# Mutating a nanobody against a Gordonia DUF4189 protein

The target is a DUF4189 domain-containing protein from Gordonia, and the sequence used here may be just one domain of it.

Target sequence: MSMKRLIASVGIAAGLITTGAVAPTTPTADAAGTWGAIAWAYNGRAAGGYGSSTPGPAIREAKRRCGPQCGYFTFHDSCGAIAYQFSYGYNERRTRIARVWGYPSHRSARQAARNRLGWVTRVNSVCSWG

The site is made mostly of short stretches of strand and their adjoining loops. The binder is a nanobody, a single antibody domain whose framework carries three variable loops, CDR1 to CDR3.

Starting nanobody: QVQLQESGGGLVQAGGSLRLSCVASGRSISTNTMVWFRQAPGKERKFVAAILGSDTSYAESVKGRFTISRDNAKNTVHLQMNSLKPEDTAVYYCHSLDPATGAAYWGKGTQVTVSS

Here is the predicted structure of the unmutated complex.
């Protein structure tokens, strides 16, 4: 169960709200630069949005590409990634998910997400600046 | 809490070079993602370069001309700017982001002006 990280990352400022210093002191959209978002589903579908001065447009683009039932997380002025690990037991798929943000590049975000899981079957990344 | 102070801006002729510094105080930035942004008058703030550890990234418009680096012993990040163009004129801001906590801090900015 990843509800702690999922809940912290799903809200429009989940990581920002739960990390006091970022949420209450985060500058306005023009001071913060740009926003990115990753929309995702448990089946492994994921899509991104970026380049907006507020979180909303990035979220909408990510969800438009992922689907209306996709969850999402947002981040600013950095790169984020999502990684999936699908493994199969007796008549059951097990799914582990890692969501990360705050990284300087697609590569470092993807690597951080992989490191959380040890091995991955899928990984996607988005930088707020493209 | 982290406080960031940029320096090294100024007036330079096209083709010249400048080296910006961002000194952090209050807390080590060695595990933070450090980013340079710039903002030209009347325009939105734009990404320039970022670094975490040895991993770096650059905006396409500055690749090959700008180099980001860090000196963890001095708690400082640098932006070496070569082959400067009038389009590089902007206020340059240093930004620190802790990937583990999401804590983020901005500097006050330093003006860079590139004349023709």
């Amino acid at each position: 169960m990843s509800m702690k990280r999922l809940i912290a990352s799903v809200g429009i400022a989940a990581g920002l709200i739960t990390t006091g210093a970022v949420a209450p002191t985060t500058p306005t959209a023009d001071a913060a630069g740009t926003w990115g978002a990753i929309a995702w589903a448990y089946n492994g579908r994921a899509a991104g949005g970026y380049g907006s001065s507020t979180p909303g447009p990035a979220i909408r683009e990510a969800k438009r590409r992922c689907g209306p039932q996709c969850g999402y997380f947002t981040f600013h002025d950095s790169c984020g990634a999502i990684a999936y690990q699908f493994s199969y037991g007796y008549n059951e798929r097990r799914t582990r998910i890692a969501r990360v943000w705050g990284y300087p590049s697609h590569r470092s975000a993807r690597q951080a997400a992989r490191n959380r899981l040890g091995w991955v079957t899928r990984v996607n990344s988005v930088c707020s600046w493209g | 809490q982290v406080q960031l102070q940029e320096s090294g801006g100024g007036l330079v002729q096209a083709g010249g070079s400048l080296r910006l510094s961002c000194v952090a105080s209050g807390r080590s930035i060695s595990t933070n993602t450090m980013v340079w942004f710039r903002q030209a008058p009347g325009k939105e703030r734009k990404f320039v370069a970022a670094i975490l550890g040895s991993d770096t990234s650059y905006a396409e418009s500055v690749k090959g001309r700008f180099t980001i680096s860090r000196d963890n012993a001095k708690n400082t990040v640098h932006l070496q700017m070569n082959s400067l163009k009038p389009e590089d004129t902007a206020v340059y801001y240093c930004h620190s982001l802790d990937p583990a906590t999401g804590a983020a801090y901005w500097g006050k900015g330093t003006q860079v002006t590139v004349s023709s």

Residues are numbered sequentially along each chain, without an antibody scheme. Nothing here is measured: the structures are predicted, and each effect on binding reflects a model's judgment of the interface.

The starting interface centers on target G102 to S108. In the binder, T33 hydrogen-bonds to the backbone of target G102, S57 to the backbone of target P104, and D55 to target S105 and S108. Binder T33, A50, L52 and D55 surround target P104, while binder L97 and P99 lie against target G102. Elsewhere, binder F37 and H95 meet target D77, binder F47 meets target W129, and binder R45 and W106 reach target A31.

## Step 1: S57G+T101D+G102Y

The binder mutations S57G+T101D+G102Y are expected to reduce affinity greatly, so the starting design stays. The model cannot place this variant reliably. Glycine removes the CDR2 serine side chain that sat by target P104 and S105, which may be costly. In CDR3, binder T101 had no consistent contact and binder G102 only grazed target V22. The three effects cannot be separated.

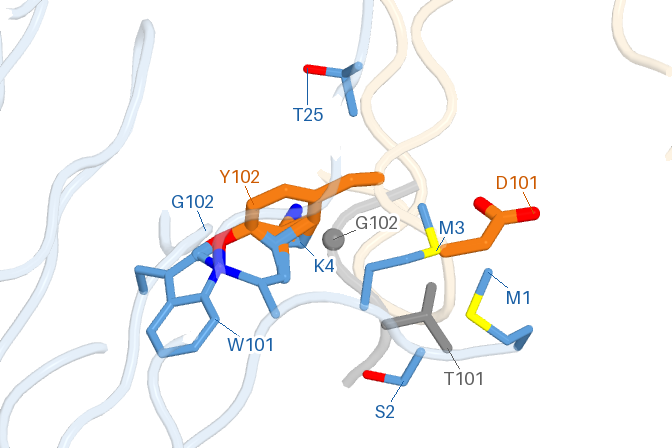
Binder G102Y and T101D with target residues including T25, W101 and G102, showing old side chains in gray, new ones in orange and the target's in blue. Throughout, dashed lines are the polar contacts of just the one model drawn; the text follows the consensus of the predictions, so the two can differ.

## Step 2: G102R

G102R is expected to enhance affinity greatly, and this variant becomes the best design so far. Where the binder's glycine only brushed target V22, arginine rests against target W101, and the nanobody shifts its position. Arginine's long chain and flat, charged tip suit a tryptophan ring, so the likely benefit is a new foothold for CDR3.

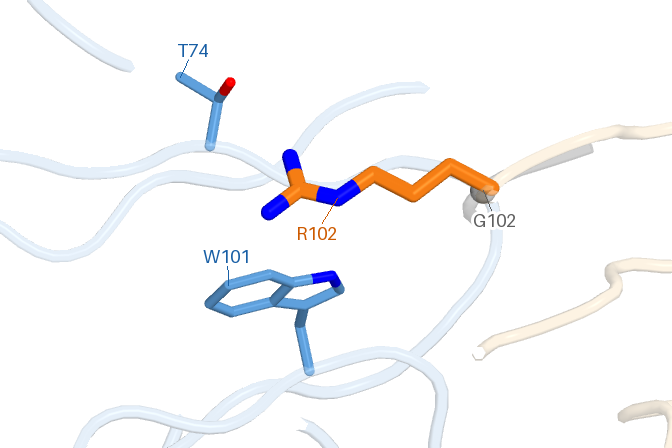
G102R with target T74 and W101, the old binder superimposed on the new pose.

## Step 3: L97Y+A100G+A104I

With L97Y+A100G+A104I, the nanobody is much less likely to bind, by the model, and the mutations are dropped. Beforehand, binder L97 lightly touched target H76, D77, S78 and G102, binder A104 grazed target H76, and binder A100 had no regular partner. No dependable complex emerges afterward. Tyrosine and isoleucine may crowd the surface near target H76, or glycine may loosen CDR3.

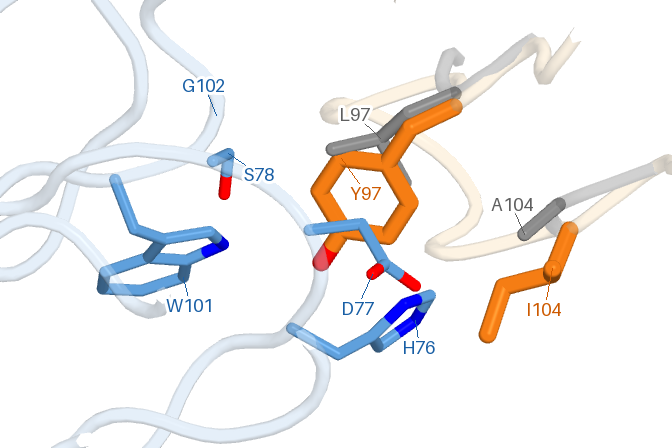
L97Y and A104I overlaid on the earlier pose, with target H76, D77, S78, W101 and G102.

## Step 4: N32Y

N32Y is expected to reduce affinity sharply and is not kept. Neither asparagine nor tyrosine at this CDR1 position holds a contact with the target. The nanobody moves, and its W106 gains a contact with target D77, but the contacts do not explain the loss. One possibility is that the larger ring disturbs the loop carrying binder T33.

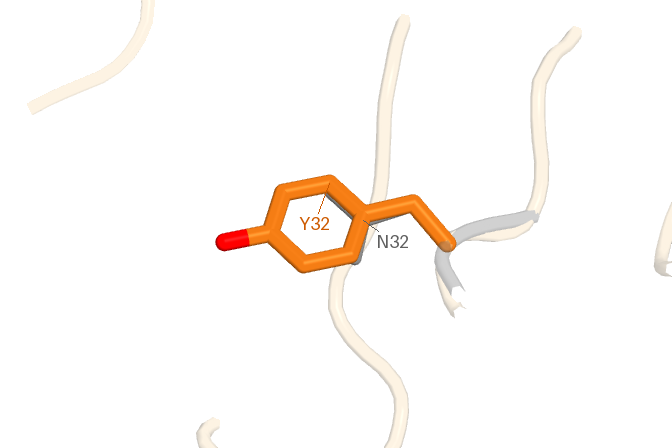
N32Y with the old binder superimposed on the new pose and no target residue near enough to draw.

## Step 5: A100M

By the model, A100M makes binding less likely, so alanine stays. This CDR3 position has no lasting target contact with either side chain. The pose changes and binder P99 gains a backbone hydrogen bond to target W101, which leaves the decline unexplained. An extra hydrogen bond does not guarantee a better prediction.

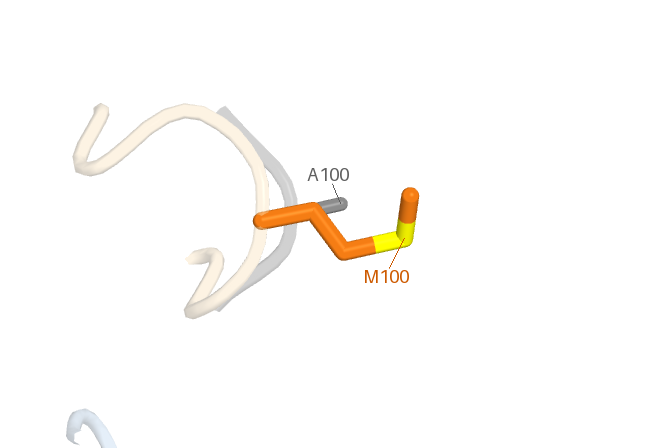
A100M with the old binder aligned to the new pose and no target residue in drawing range.

## Step 6: P99R+T101S+A104S

P99R+T101S+A104S is expected to enhance affinity, and all three mutations join G102R in the best design so far. Binder P99 had only skimmed target W101 and G102, whereas R99 lies against target G102 and Y103 and hydrogen-bonds to the latter. Binder position 101 still has no steady partner, and position 104 still just grazes target H76.

As the pose adjusts, binder D55 loses its contact with target P104 and its hydrogen bonds to target S105 and S108. Arginine's reach and hydrogen-bonding ability plausibly outweigh that loss, but this step does not isolate it from the two serines.

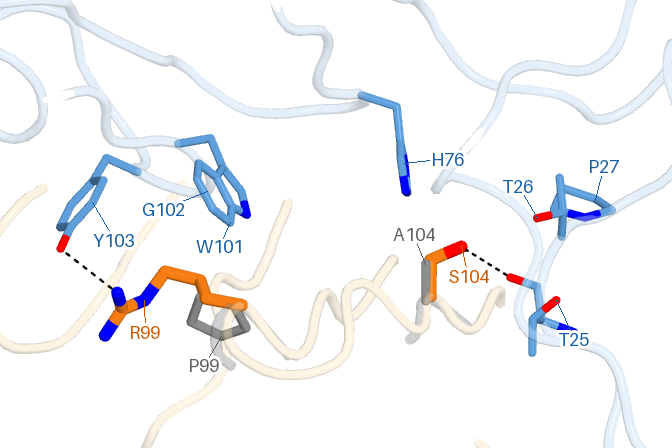
P99R and A104S with target residues including H76, W101, G102 and Y103, the old binder superimposed on the new pose.

## Step 7: S104R

S104R leaves the nanobody less likely to bind, by the model, and serine is retained. Arginine turns a glancing contact with target H76 into close packing and a hydrogen bond. However, the nanobody shifts, and the backbone of binder R102 loses its own hydrogen bond to that histidine. The new interaction may come at the expense of a more useful one.

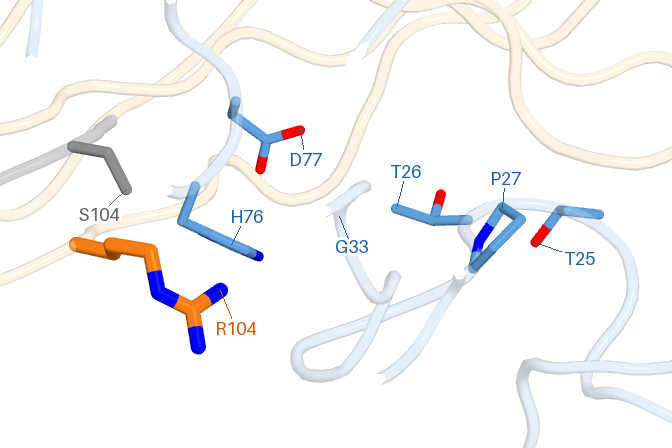
S104R with target T25, T26, P27, G33, H76 and D77.

## Step 8: L52I

A large reduction in affinity is expected from L52I, which is discarded. The CDR2 leucine sat against target Y103 and P104, and with isoleucine the model finds no trustworthy arrangement. Both side chains are hydrophobic and equal in size, but isoleucine branches closer to the backbone. This suggests that the patch is sensitive to shape.

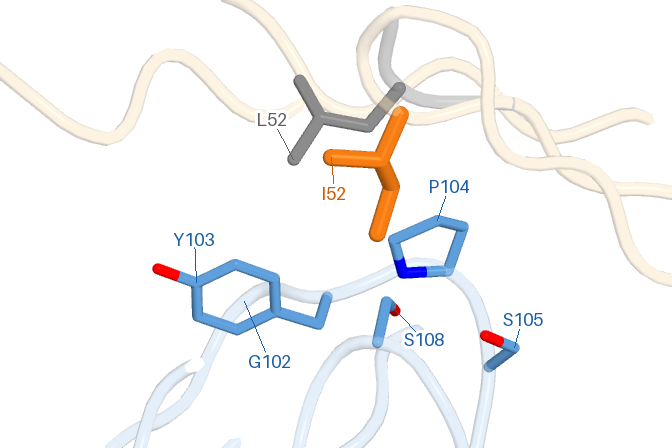
L52I overlaid on the earlier pose, with target G102, Y103, P104, S105 and S108.

## Step 9: A50P

The model makes the A50P variant far less likely to bind, and it is set aside. Binder A50 nestled against target P104 and W129, while the proline variant has no reliable placement. Proline restricts the backbone and removes its amide hydrogen, so it may distort the start of CDR2, where a small methyl group fitted beside two target rings.

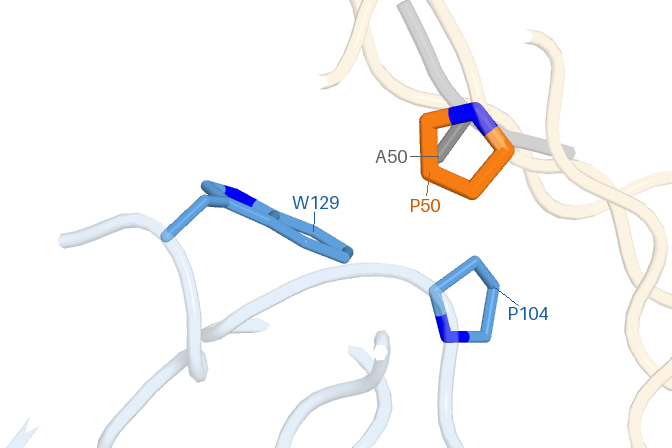
A50P with target P104 and W129.

## Step 10: S57Y

S57Y is expected to reduce affinity substantially, and the best design so far is unchanged. Binder S57 hydrogen-bonded to the backbone of target P104 and touched target S105. With tyrosine, the complex is too uncertain to assign contacts. Tyrosine also has a hydroxyl, but carries it at the far end of a ring, probably too far out to make the same bond.

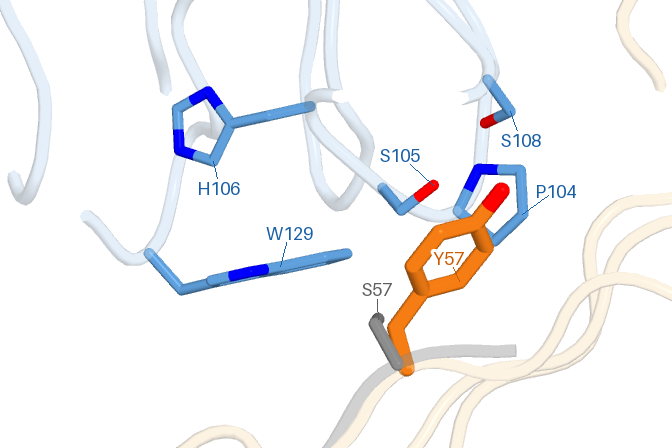
S57Y overlaid on the earlier pose, with target P104, S105, H106, S108 and W129.

## Step 11: S57H+R99M+R102L

Together, S57H+R99M+R102L make binding much less likely, by the model, and none is carried forward. All three original residues formed hydrogen bonds: binder S57 to target P104, binder R99 to target Y103, and binder R102 to the backbone of target T74 and, through its own backbone, to target H76.

The variant settles into no convincing pose. Methionine and leucine lack arginine's polar tip, and histidine is bulkier than serine, so any of the three could contribute.

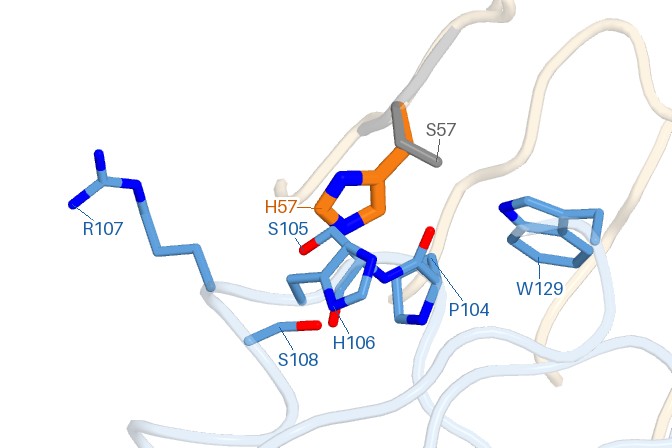
S57H overlaid on the earlier pose, with target P104 through S108 and W129.

## Step 12: S57W

For S57W, the expected reduction in affinity is large, and serine stays. The model cannot position the variant with confidence, so it shows no replacement for serine's contacts with target P104 and S105. Tyrosine and tryptophan have now each fared poorly as single mutations here, suggesting that this close approach to the target backbone needs a short side chain.

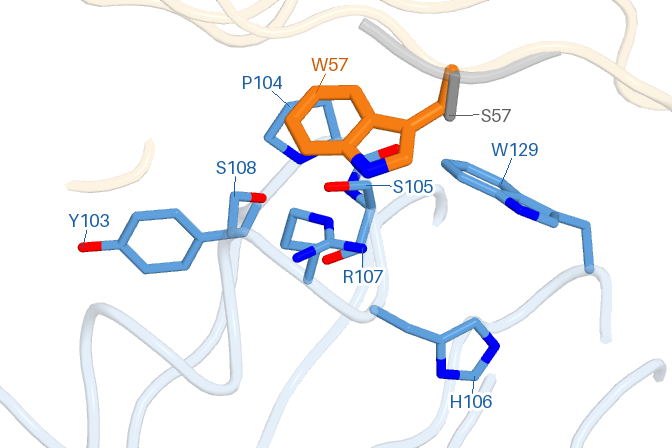
S57W overlaid on the earlier pose, with target Y103 through S108 and W129.

## Step 13: S104D

S104D is expected to cut affinity heavily and is rejected. Binder S104 only brushed target H76, yet the aspartate variant yields no dependable complex. Repulsion from nearby target D77 is a plausible cause. Since arginine was also unfavorable, though less so, this position seems to prefer a small, uncharged residue.

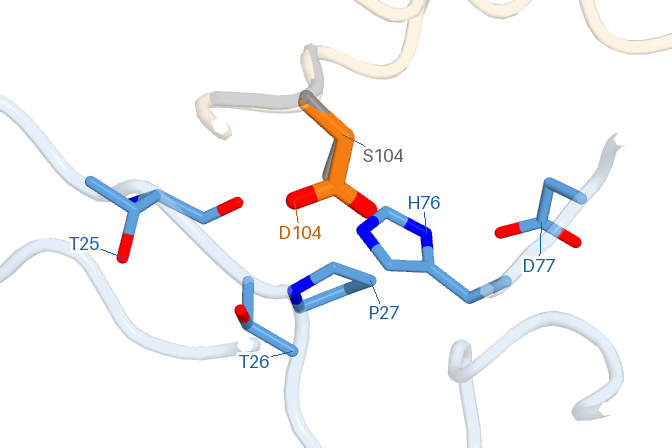
S104D overlaid on the earlier pose, with target T25, T26, P27, H76 and D77.

## Step 14: S101T+R102G+S104A

After S101T+R102G+S104A, the nanobody is less likely to bind, by the model, so these reversions are not adopted. They leave P99R as the only difference from the start. The pose shifts, and glycine keeps none of binder R102's contacts with target T74, H76 and W101. Binder position 101 remains without a partner, and position 104 still grazes target H76. Losing the arginine is the likeliest cause, in line with step 2, although it is not isolated here.

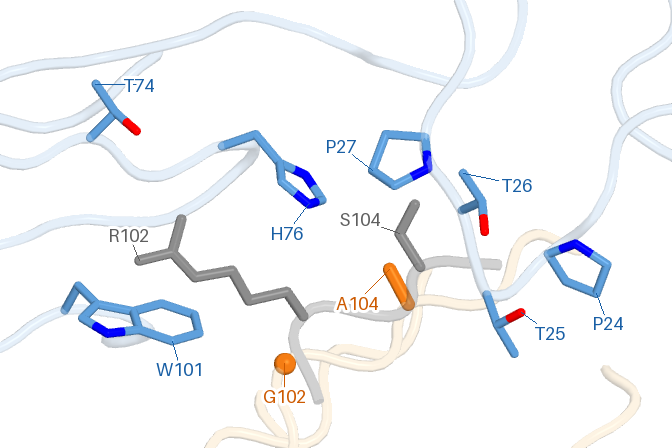
R102G and S104A with target residues including T74, H76 and W101.

## Step 15: T56P+R102G+S104K

T56P+R102G+S104K is expected to reduce affinity greatly and is also left behind. No reliable placement is found. Binder R102, which engaged target T74, H76 and W101, is again removed. In addition, proline replaces binder T56, which lightly touched target S105, and may bend CDR2, while lysine puts a long, charged chain near target H76. Their separate contributions are unknown.

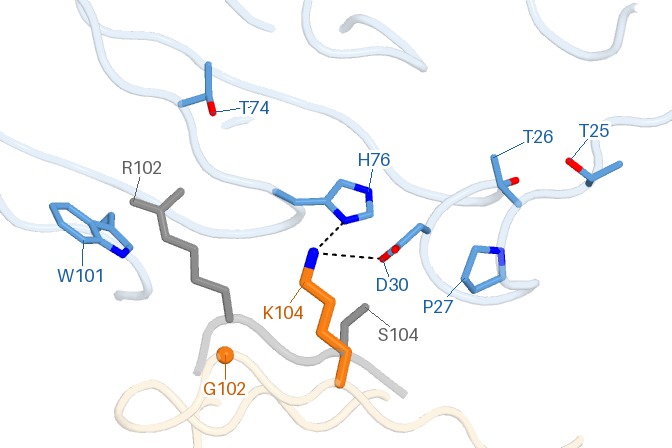
R102G and S104K with target residues including D30, T74, H76 and W101.

## Step 16: L52I+L97V+S101T

By the model, L52I+L97V+S101T is far less likely to bind, and the best design so far stands. Binder L52 had rested on target Y103 and P104, and binder L97 on target G102, while binder S101 had no consistent contact. The new complex is too uncertain to read. L52I alone was enough for a large predicted loss in step 8, so this result says little about the other two mutations.

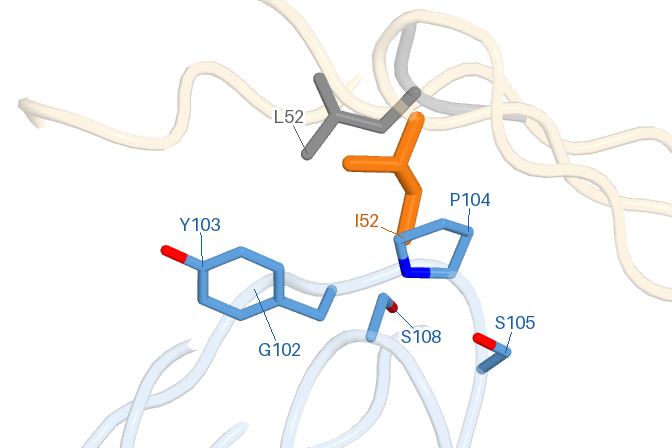
L52I placed on the earlier pose, with target G102 through S105 and S108.

## The final design: P99R+T101S+G102R+A104S

The best design overall combines the mutations of steps 2 and 6, all in CDR3. It is expected to have much higher affinity than the starting nanobody, and its interface is predicted with confidence.

Final nanobody: QVQLQESGGGLVQAGGSLRLSCVASGRSISTNTMVWFRQAPGKERKFVAAILGSDTSYAESVKGRFTISRDNAKNTVHLQMNSLKPEDTAVYYCHSLDRASRASYWGKGTQVTVSS

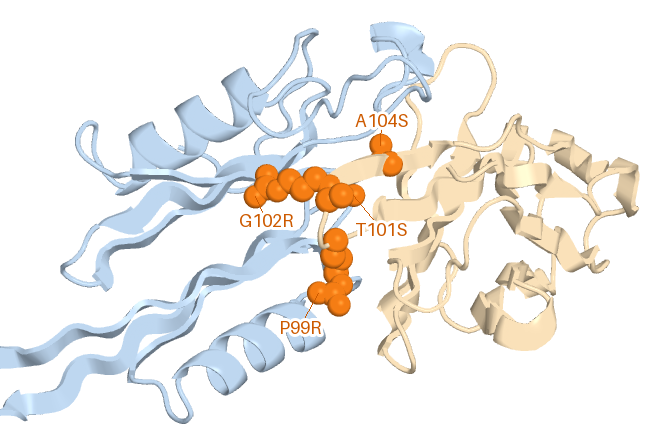
The whole final complex, with the target in pale blue, the binder in pale orange and the side chains that differ from the start as orange spheres.

## What this target wants from a binder

The predictions favor a close fit around target P104, with a small alanine at binder position 50, leucine at 52, and serine at 57 to bond with the target backbone. Binder T33 adds a hydrogen bond to the backbone of target G102, which binder L97 also touches. Binder V35 and F47 cover target W129, and binder F37 and H95 meet target D77, although these supporting positions were not varied.

In CDR3, the predictions favor long side chains that can both pack and donate hydrogen bonds. The clearest case is binder R102, which lies against target W101 and bonds to target T74 and H76. Binder R99 suits target Y103, though its benefit is seen only alongside other mutations. Binder position 104 appears best kept small and neutral.

The predictions argue against large aromatic residues at binder position 57, isoleucine at 52, proline at 50 and either charge at 104. They also disfavor the bulkier residues tried at binder positions 32 and 100, even though neither position holds a steady contact with the target.